The target was a DUF6894 domain-containing protein from Alphaproteobacteria.

Target sequence: MPHFYFHIFNDQDTIDREGLELPDFAAARKTAVSEARILAGESIRRGHLNLGHRIDIEDDAGKITPVAFRDAFTIEG

Starting nanobody, numbered sequentially: QVQLQESGGGLVQAGGSLRLSCAASGNIYGLMRMGWYRQAPGKEREFVAAILLSGVTDYADSVKGRFTISRDNAKNTVYLQMNSLKPEDTAVYYCASGSLDYWGQGTQVTVSS

Predicted complex (target, then binder):
């Protein structure tokens, strides 16, 4: 089963040193989107949201795919 | 800063069950991936289980089917339900963040035959 790492980049970096096994990249991206939505919600509860914060998905080959908070949900106004 | 405190360890007979808890506080970004690790005397610390904020889980092969990790995000608490315990599960169990920068003090689990 492929191994993926989920690194968080905001005002400080949180590097995922252990990762986890997921079936494929589609599952990894769905996971990153879900994690980003939860983190963004917590930021909103604290009175701010930086849409440039992101989760970087790293696969076994070292390929990095960023998921920015702005890409995890829609904003309407 | 992240602070972690384990509880729930103890002495149990083989085949028994224990539930470990890890109370967490601090920056939620450091709490995204939380895991359990264990270290038996004379052995290297080994991965047991991990869980993300969304509930996605991962397990070491040696505990699959016997251990269940879960979390209650409202309480910032991570749990490890350990069933069908074996003497080989005897170890100090640690709760840790995914960056491995933050660790609890550990809780002893002893499984007697």
């Amino acid at each position: 089963m492929p191994h993926f790492y989920f690194h968080i980049f905001n005002d400080q970096d949180t590097i995922d040193r252990e990762g986890l096994e997921l079936p494929d990249f589609a599952a990894a991206r769905k996971t990153a989107v879900s994690e980003a939505r939860i983190l963004a919600g917590e930021s909103i509860r604290r009175g701010h949201l930086n849409l440039g914060h992101r989760i970087d998905i790293e696969d076994d080959a070292g390929k990095i795919t960023p998921v920015a908070f702005r890409d995890a949900f829609t904003i309407e106004g | 800063q992240v602070q972690l405190q384990e509880s729930g360890g103890g002495l149990v007979q083989a085949g028994g069950s224990l539930r470990l808890s890890c109370a967490a506080s601090g920056n939620i970004y450091g709490l995204m991936r939380m895991g359990w690790y264990r270290q038996a005397p004379g052995k290297e610390r080994e991965f047991v289980a991990a869980i993300l904020l969304s509930g996605v889980t991962d397990y070491a092969d040696s505990v699959k089917g016997r251990f269940t990790i879960s979390r209650d995000n409202a309480k910032n608490t991570v749990y490890l339900q350990m069933n069908s315990l074996k003497p080989e599960d005897t170890a100090v169990y640690y709760c840790a963040s995914g960056s491995l920068d933050y660790w609890g003090q550990g809780t002893q689990v002893t499984v007697s035959s």

All structures and binding effects described here were computed, and none should be taken as an experimental result.

After S54L in CDR2, predicted affinity was far lower than that of the starting design, which remained the template (the best design so far). The binder's S54 had hydrogen-bonded to E35 on a target helix through both backbone and side chain. The mutant had no reliable pose, perhaps because leucine was too bulky for the site.

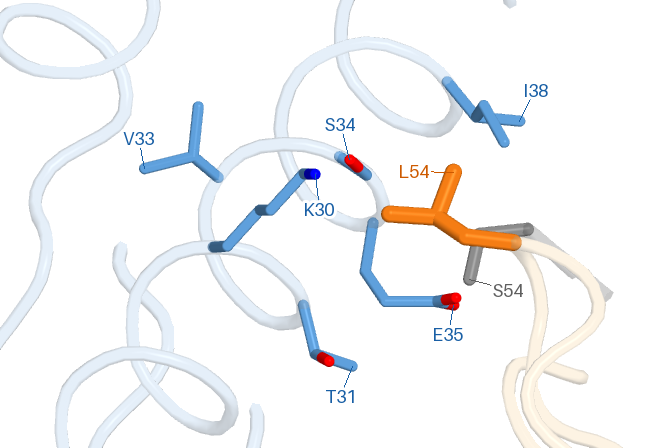
S54L overlaid on the earlier pose near target T31, S34 and E35, with the old side chain gray, the new one orange and target residues blue. Each close-up shows one of several predicted models, with close polar atoms joined by dashes; the text goes by what most predictions agree on, which may be fewer bonds.

The S54A/V56T/D101T mutant was predicted to lose much of its affinity. It removed the binder's S54 hydroxyl, added one at CDR2 position 56, which had only grazed target L20, L22 and T31, and neutralized D101 in CDR3, which had no stable contact. No dependable pose emerged to show which mutation mattered.

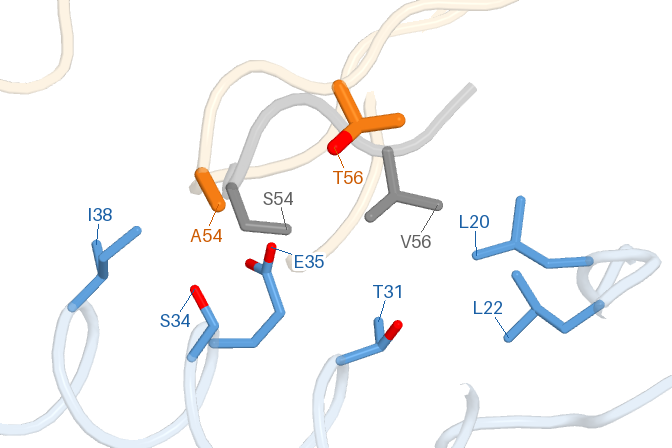
S54A and V56T near target T31, S34 and E35.

Benchmarked against the template, G30D/S54A/V56T ranked higher for predicted binding and replaced it. The binder's A54 kept the backbone hydrogen bond to target E35 and packed against S34, while T56 packed against target T31 and hydrogen-bonded to it. D30 in CDR1 only brushed target T14. The preceding mutant shared both CDR2 mutations, so their effect appeared to depend on position 30 or 101.

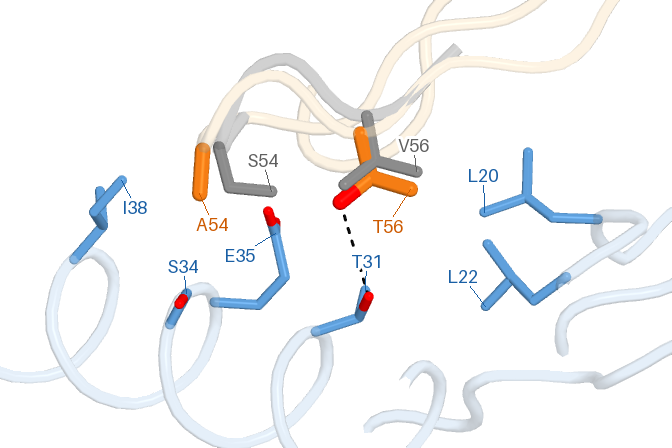
S54A and V56T with target L20, T31, S34 and E35.

T56S appeared to leave predicted affinity far lower. Threonine had offered target T31 both a hydrogen bond and packing, whereas the serine mutant could not be placed with confidence. Serine retains the hydroxyl, which pointed to the lost methyl group or branched shape as the cause.

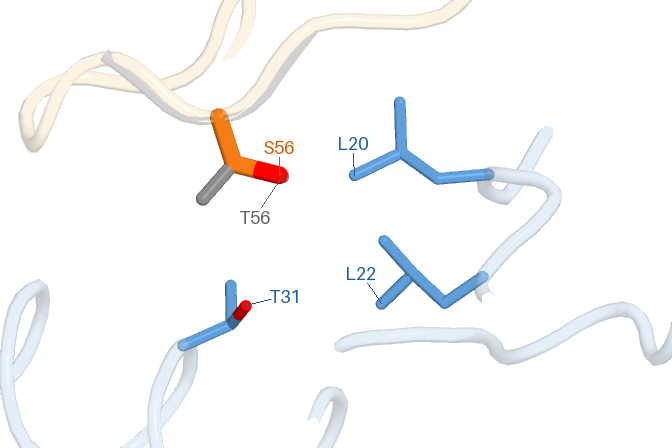
T56S overlaid on the earlier pose near target L20, L22 and T31.

When I28R and R33K were introduced in CDR1, the modelled complex was about as tight as before, and the template was kept. The binder's R28 packed against target L39 and E42, as isoleucine had, and added a salt bridge to E42. K33 kept the hydrogen bond to the backbone of target G19 and traded packing on E18 for contacts with D16 and L20, including a salt bridge to D16. Lost CDR3 contacts with the same target loop may have offset these gains.

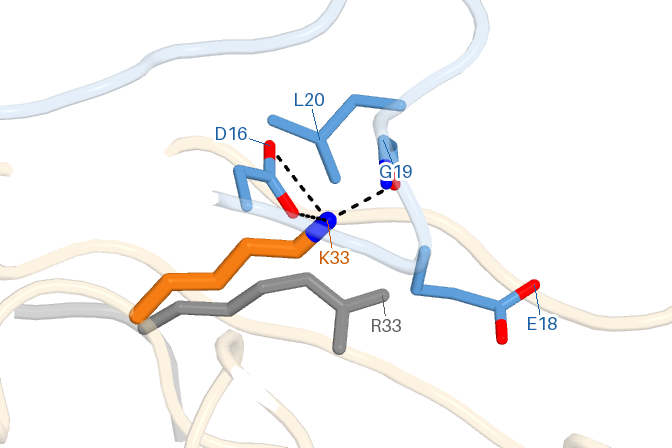
R33K with target D16, E18, G19 and L20.

After A54S/T56D/D101S, predicted affinity was much lower. The binder's S54 regained its side-chain hydrogen bond to target E35, and D56 kept both kinds of contact with T31. However, the salt bridge that binder D101 made with target R17 in the template disappeared, as did contacts from binder S99 to target D16 and R17. A carboxylate at position 56 may also have been unfavorable near the acidic target E35, but no mutation was tested alone.

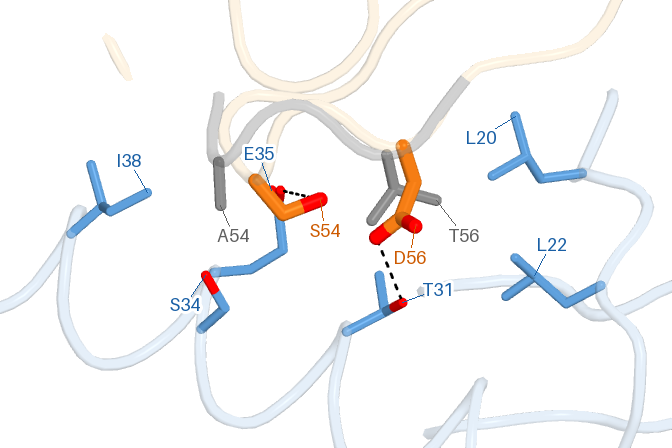
A54S and T56D near target T31, S34 and E35.

The D30S/T56V mutant was predicted to keep roughly the template's affinity and was not adopted. Binder position 30 lost its glancing contact with target T14, and V56 packed against T31 without a hydrogen bond. Together with T56S, this suggested that branched packing mattered more than a hydroxyl at position 56.

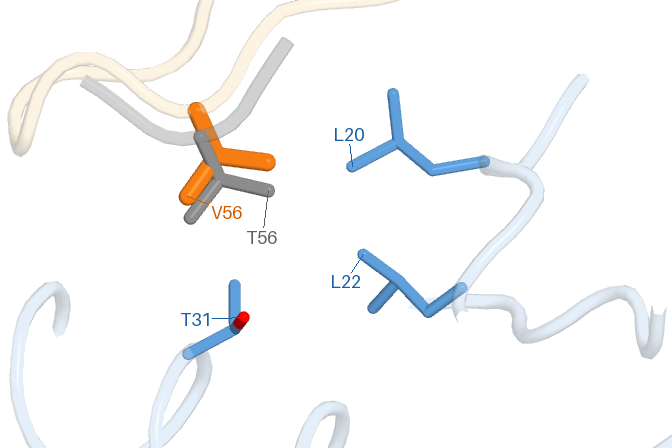
T56V beside target L20, L22 and T31.

Compared with the template, L52V ranked far lower for predicted binding. The CDR2 leucine had lain against both L20 in a target loop and E35 in the helix. The mutant gave no trustworthy pose, and the shorter valine probably could not span that gap.

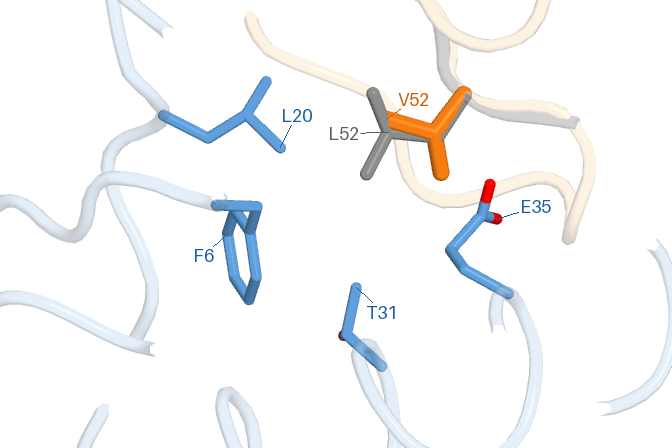
L52V overlaid on the earlier pose near target F6, L20 and E35.

L53I seemed to leave computed affinity lower. Isoleucine at this CDR2 position preserved the backbone hydrogen bond to target E35 and the packing against I38, but no longer reached L39. Since the two side chains are similar in size and hydrophobicity, shape was the likely difference.

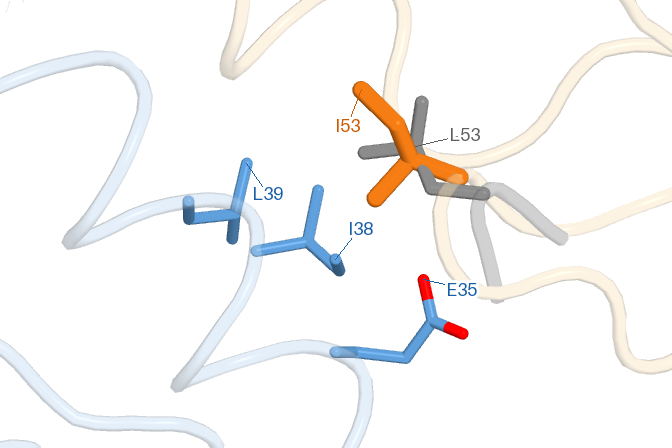
L53I against target E35, I38 and L39.

When A54M was introduced, the predicted complex was far weaker. Alanine had rested against target S34, whereas methionine reached F6, I8, T31, E35 and I55, with the binder in a different pose. As with leucine, a large side chain apparently did not fit the original arrangement, and the new packing did not compensate.

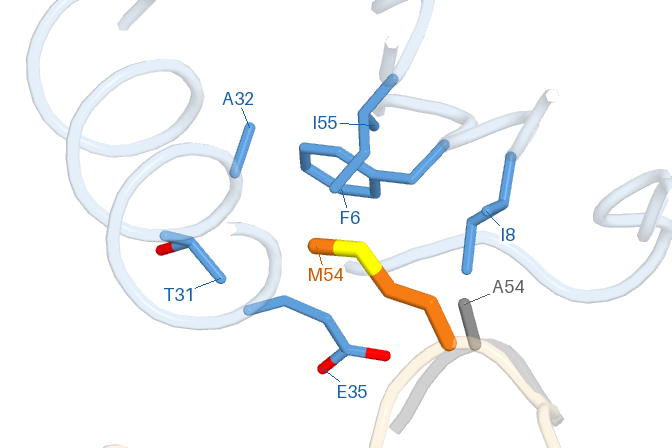
A54M with target F6, I8, T31, E35 and I55, the old binder overlaid on the new pose.

After Y29H/D58Y/S99D, predicted affinity fell sharply and no reliable pose remained. In the template, Y29 of CDR1 had packed against target I8, N10 and L39, D58 of CDR2 had hydrogen-bonded to the E21 backbone, and S99 of CDR3 had bonded to the I15 and R17 backbone. Disturbing any of these anchors could have explained the loss.

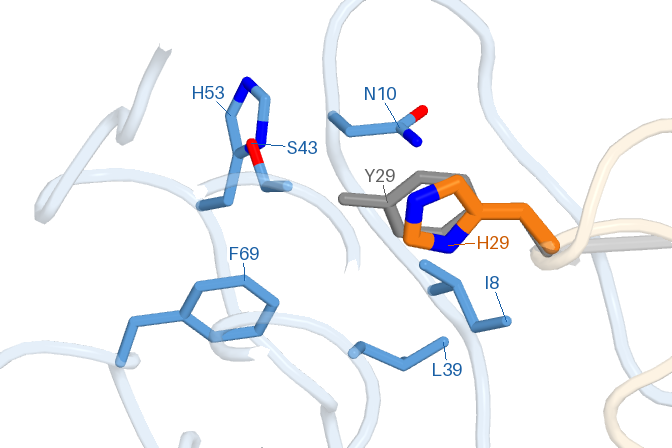
Y29H overlaid on the earlier pose near target I8, N10 and L39.

The D30T/A50W/L53Y mutant was expected to lose a great deal of affinity. In CDR2, W50 packed against target L20, which alanine had scarcely reached, while binder T30 made no lasting contact. Binder Y53 kept its contacts with target E35 and I38 but, like isoleucine, lost L39. That loss or crowding by the aromatic rings may have contributed.

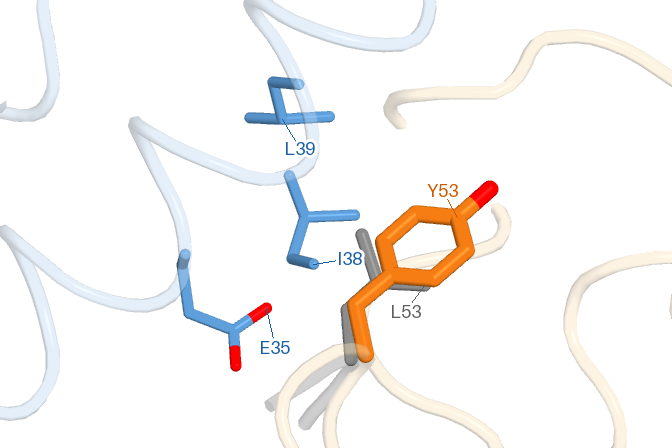
L53Y beside target E35, I38 and L39.

Benchmarked against the template, D58V ranked much lower for predicted binding and had no well-defined pose. The binder's aspartate had packed against target L20 and E21 and hydrogen-bonded to the E21 backbone. Valine cannot make that side-chain bond, which suggested that it was worth keeping even next to a negatively charged target residue.

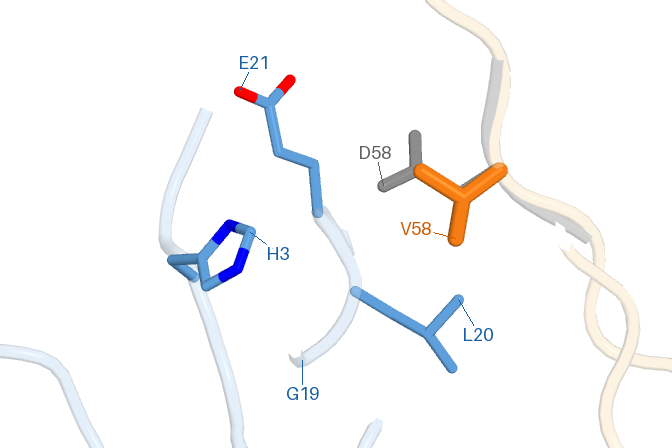
D58V overlaid on the earlier pose near target G19, L20 and E21.

L52Q appeared to leave predicted affinity far lower, again without a dependable pose. Glutamine is long enough to replace leucine but would put a polar amide against target L20. With the valine result, this implied that the position needed both reach and hydrophobicity.

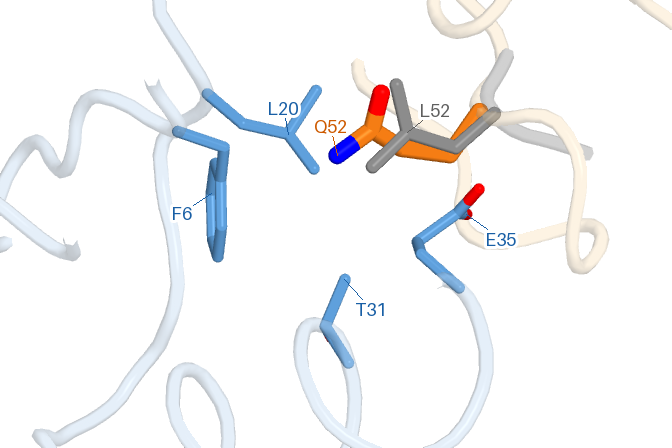
L52Q near target F6, L20, T31 and E35.

When Y29D and L53H were introduced, the modelled complex was much weaker and its pose uncertain. The binder's Y29 and L53 had both packed against target L39, and also against I8 and I38, respectively. Polar replacements probably suited this hydrophobic patch poorly, although their effects could not be separated.

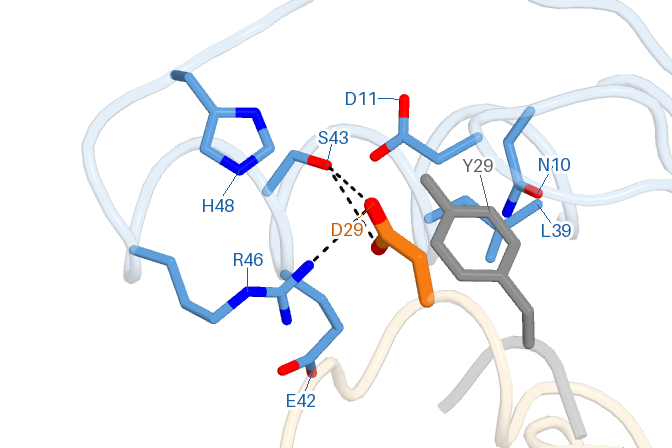
Y29D near target N10, L39, E42 and S43.

After G98K in CDR3, predicted affinity was higher, and the mutant became the template. Glycine had made only marginal contact with target R17. Lysine packed against target T14, and the neighboring binder S99 gained a hydrogen bond to D16. The positive charge may also have suited this acidic loop, though the lysine formed no salt bridge.

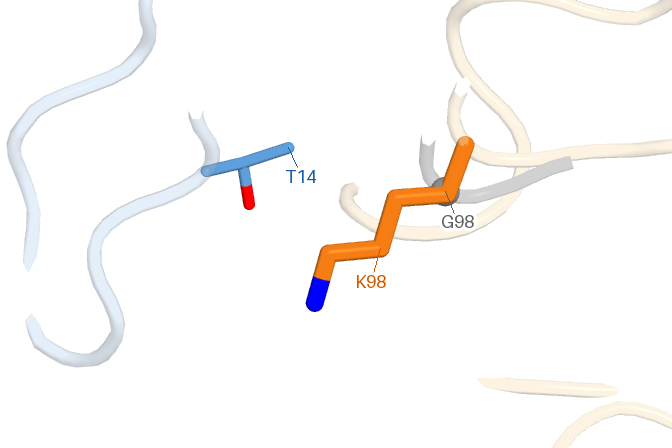
G98K beside target T14.

The Y29Q/D58P/S99L mutant was predicted to lose affinity by a wide margin. Binder Q29 kept its packing against target I8 and L39 and added hydrogen bonds to N10, Q12 and T14. However, P58 lost the bond to the target E21 backbone, and L99 replaced bonds to D16 and R17 with packing against T14 and D16. The pose shifted, plausibly because those polar anchors were gone.

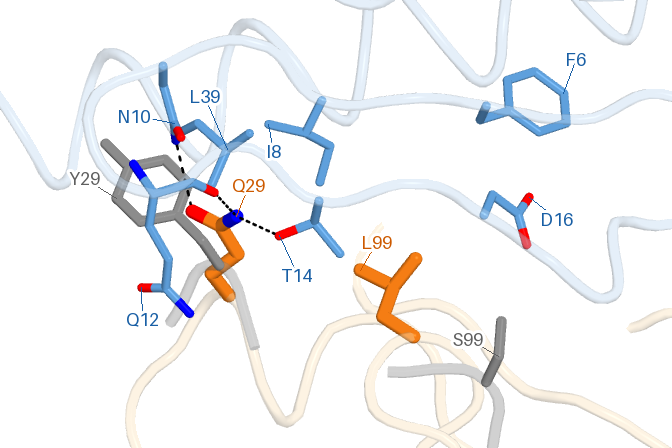
Y29Q and S99L with target I8, N10, Q12, T14 and D16.

Against the template, R33K/L53N ranked far lower for predicted binding. Binder K33 kept the salt bridge to target E18 and added one to D16. N53 gained a hydrogen bond to target E35 but lost L39, and binder I28 lost its packing against L39 and E42. R33K had earlier been tolerated alongside I28R, making L53N the likelier cause.

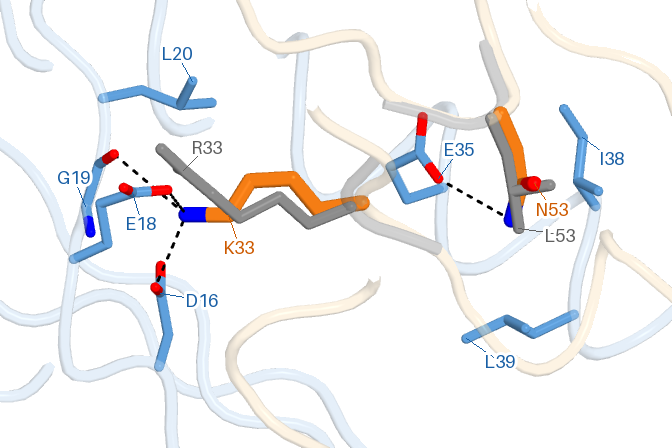
R33K and L53N with target D16, E18, E35, I38 and L39.

T56V with D101T seemed to leave predicted affinity higher, and this mutant became the template. V56 packed against target T31 without the hydrogen bond, and T101 gave up the salt bridge to target R17. Elsewhere, binder Y29 gained packing against target F69 and a hydrogen bond to H53. These contacts did not clearly explain the gain, and D101T had also appeared in an earlier mutant with much weaker predicted binding.

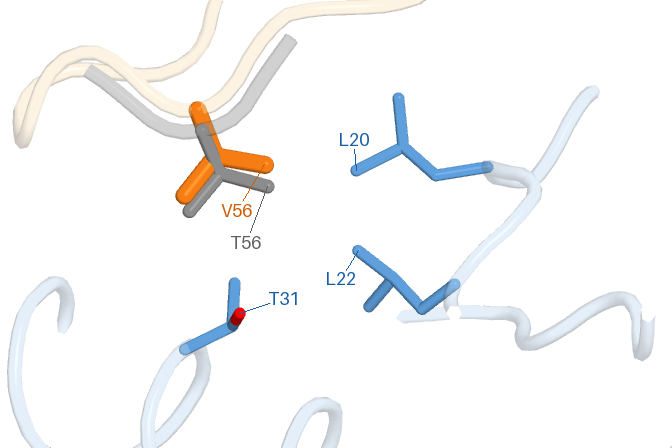
T56V with target L20, L22 and T31.

This last mutant was the best overall, with a confidently modelled interface and far stronger predicted binding than the starting design. It carried G30D, S54A, G98K and D101T, with position 56 restored to valine.

Final sequence: QVQLQESGGGLVQAGGSLRLSCAASGNIYDLMRMGWYRQAPGKEREFVAAILLAGVTDYADSVKGRFTISRDNAKNTVYLQMNSLKPEDTAVYYCASKSLTYWGQGTQVTVSS

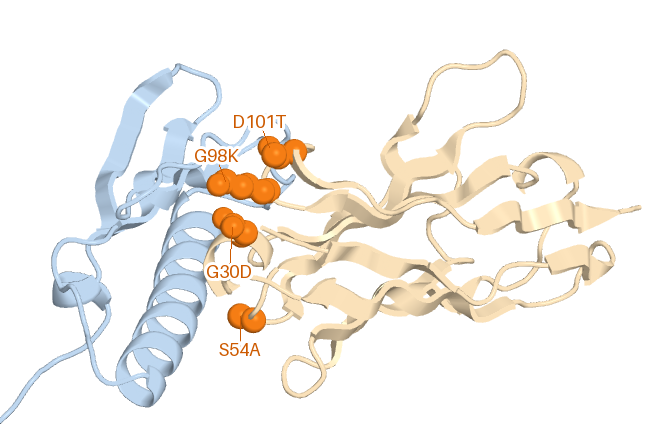
The final complex, with the target pale blue, the binder pale orange and side chains that differ from the start shown as orange spheres.

The predictions favored a binder that packed closely against the target helix and formed polar contacts with the adjacent acidic loop. On the helix side, they favored leucine at binder position 52 between target L20 and E35, leucine at 53 against I38 and L39, a small residue at 54, and valine or threonine at 56 against T31. Tyrosine at 29 covered target I8, L39 and F69, although it was only ever replaced together with other residues.

Along the loop, the favored binder had a basic residue at 33 near target D16 and E18, aspartate at 58 for the E21 backbone, and lysine at 98 against T14. It also kept serine at 99 for the I15 and R17 backbone, again without a test in isolation. The changes to avoid were bulk at 54, shorter or polar residues at 52, serine at 56, loss of the hydrogen bond from 58, and any substitution at 53 that gave up target L39.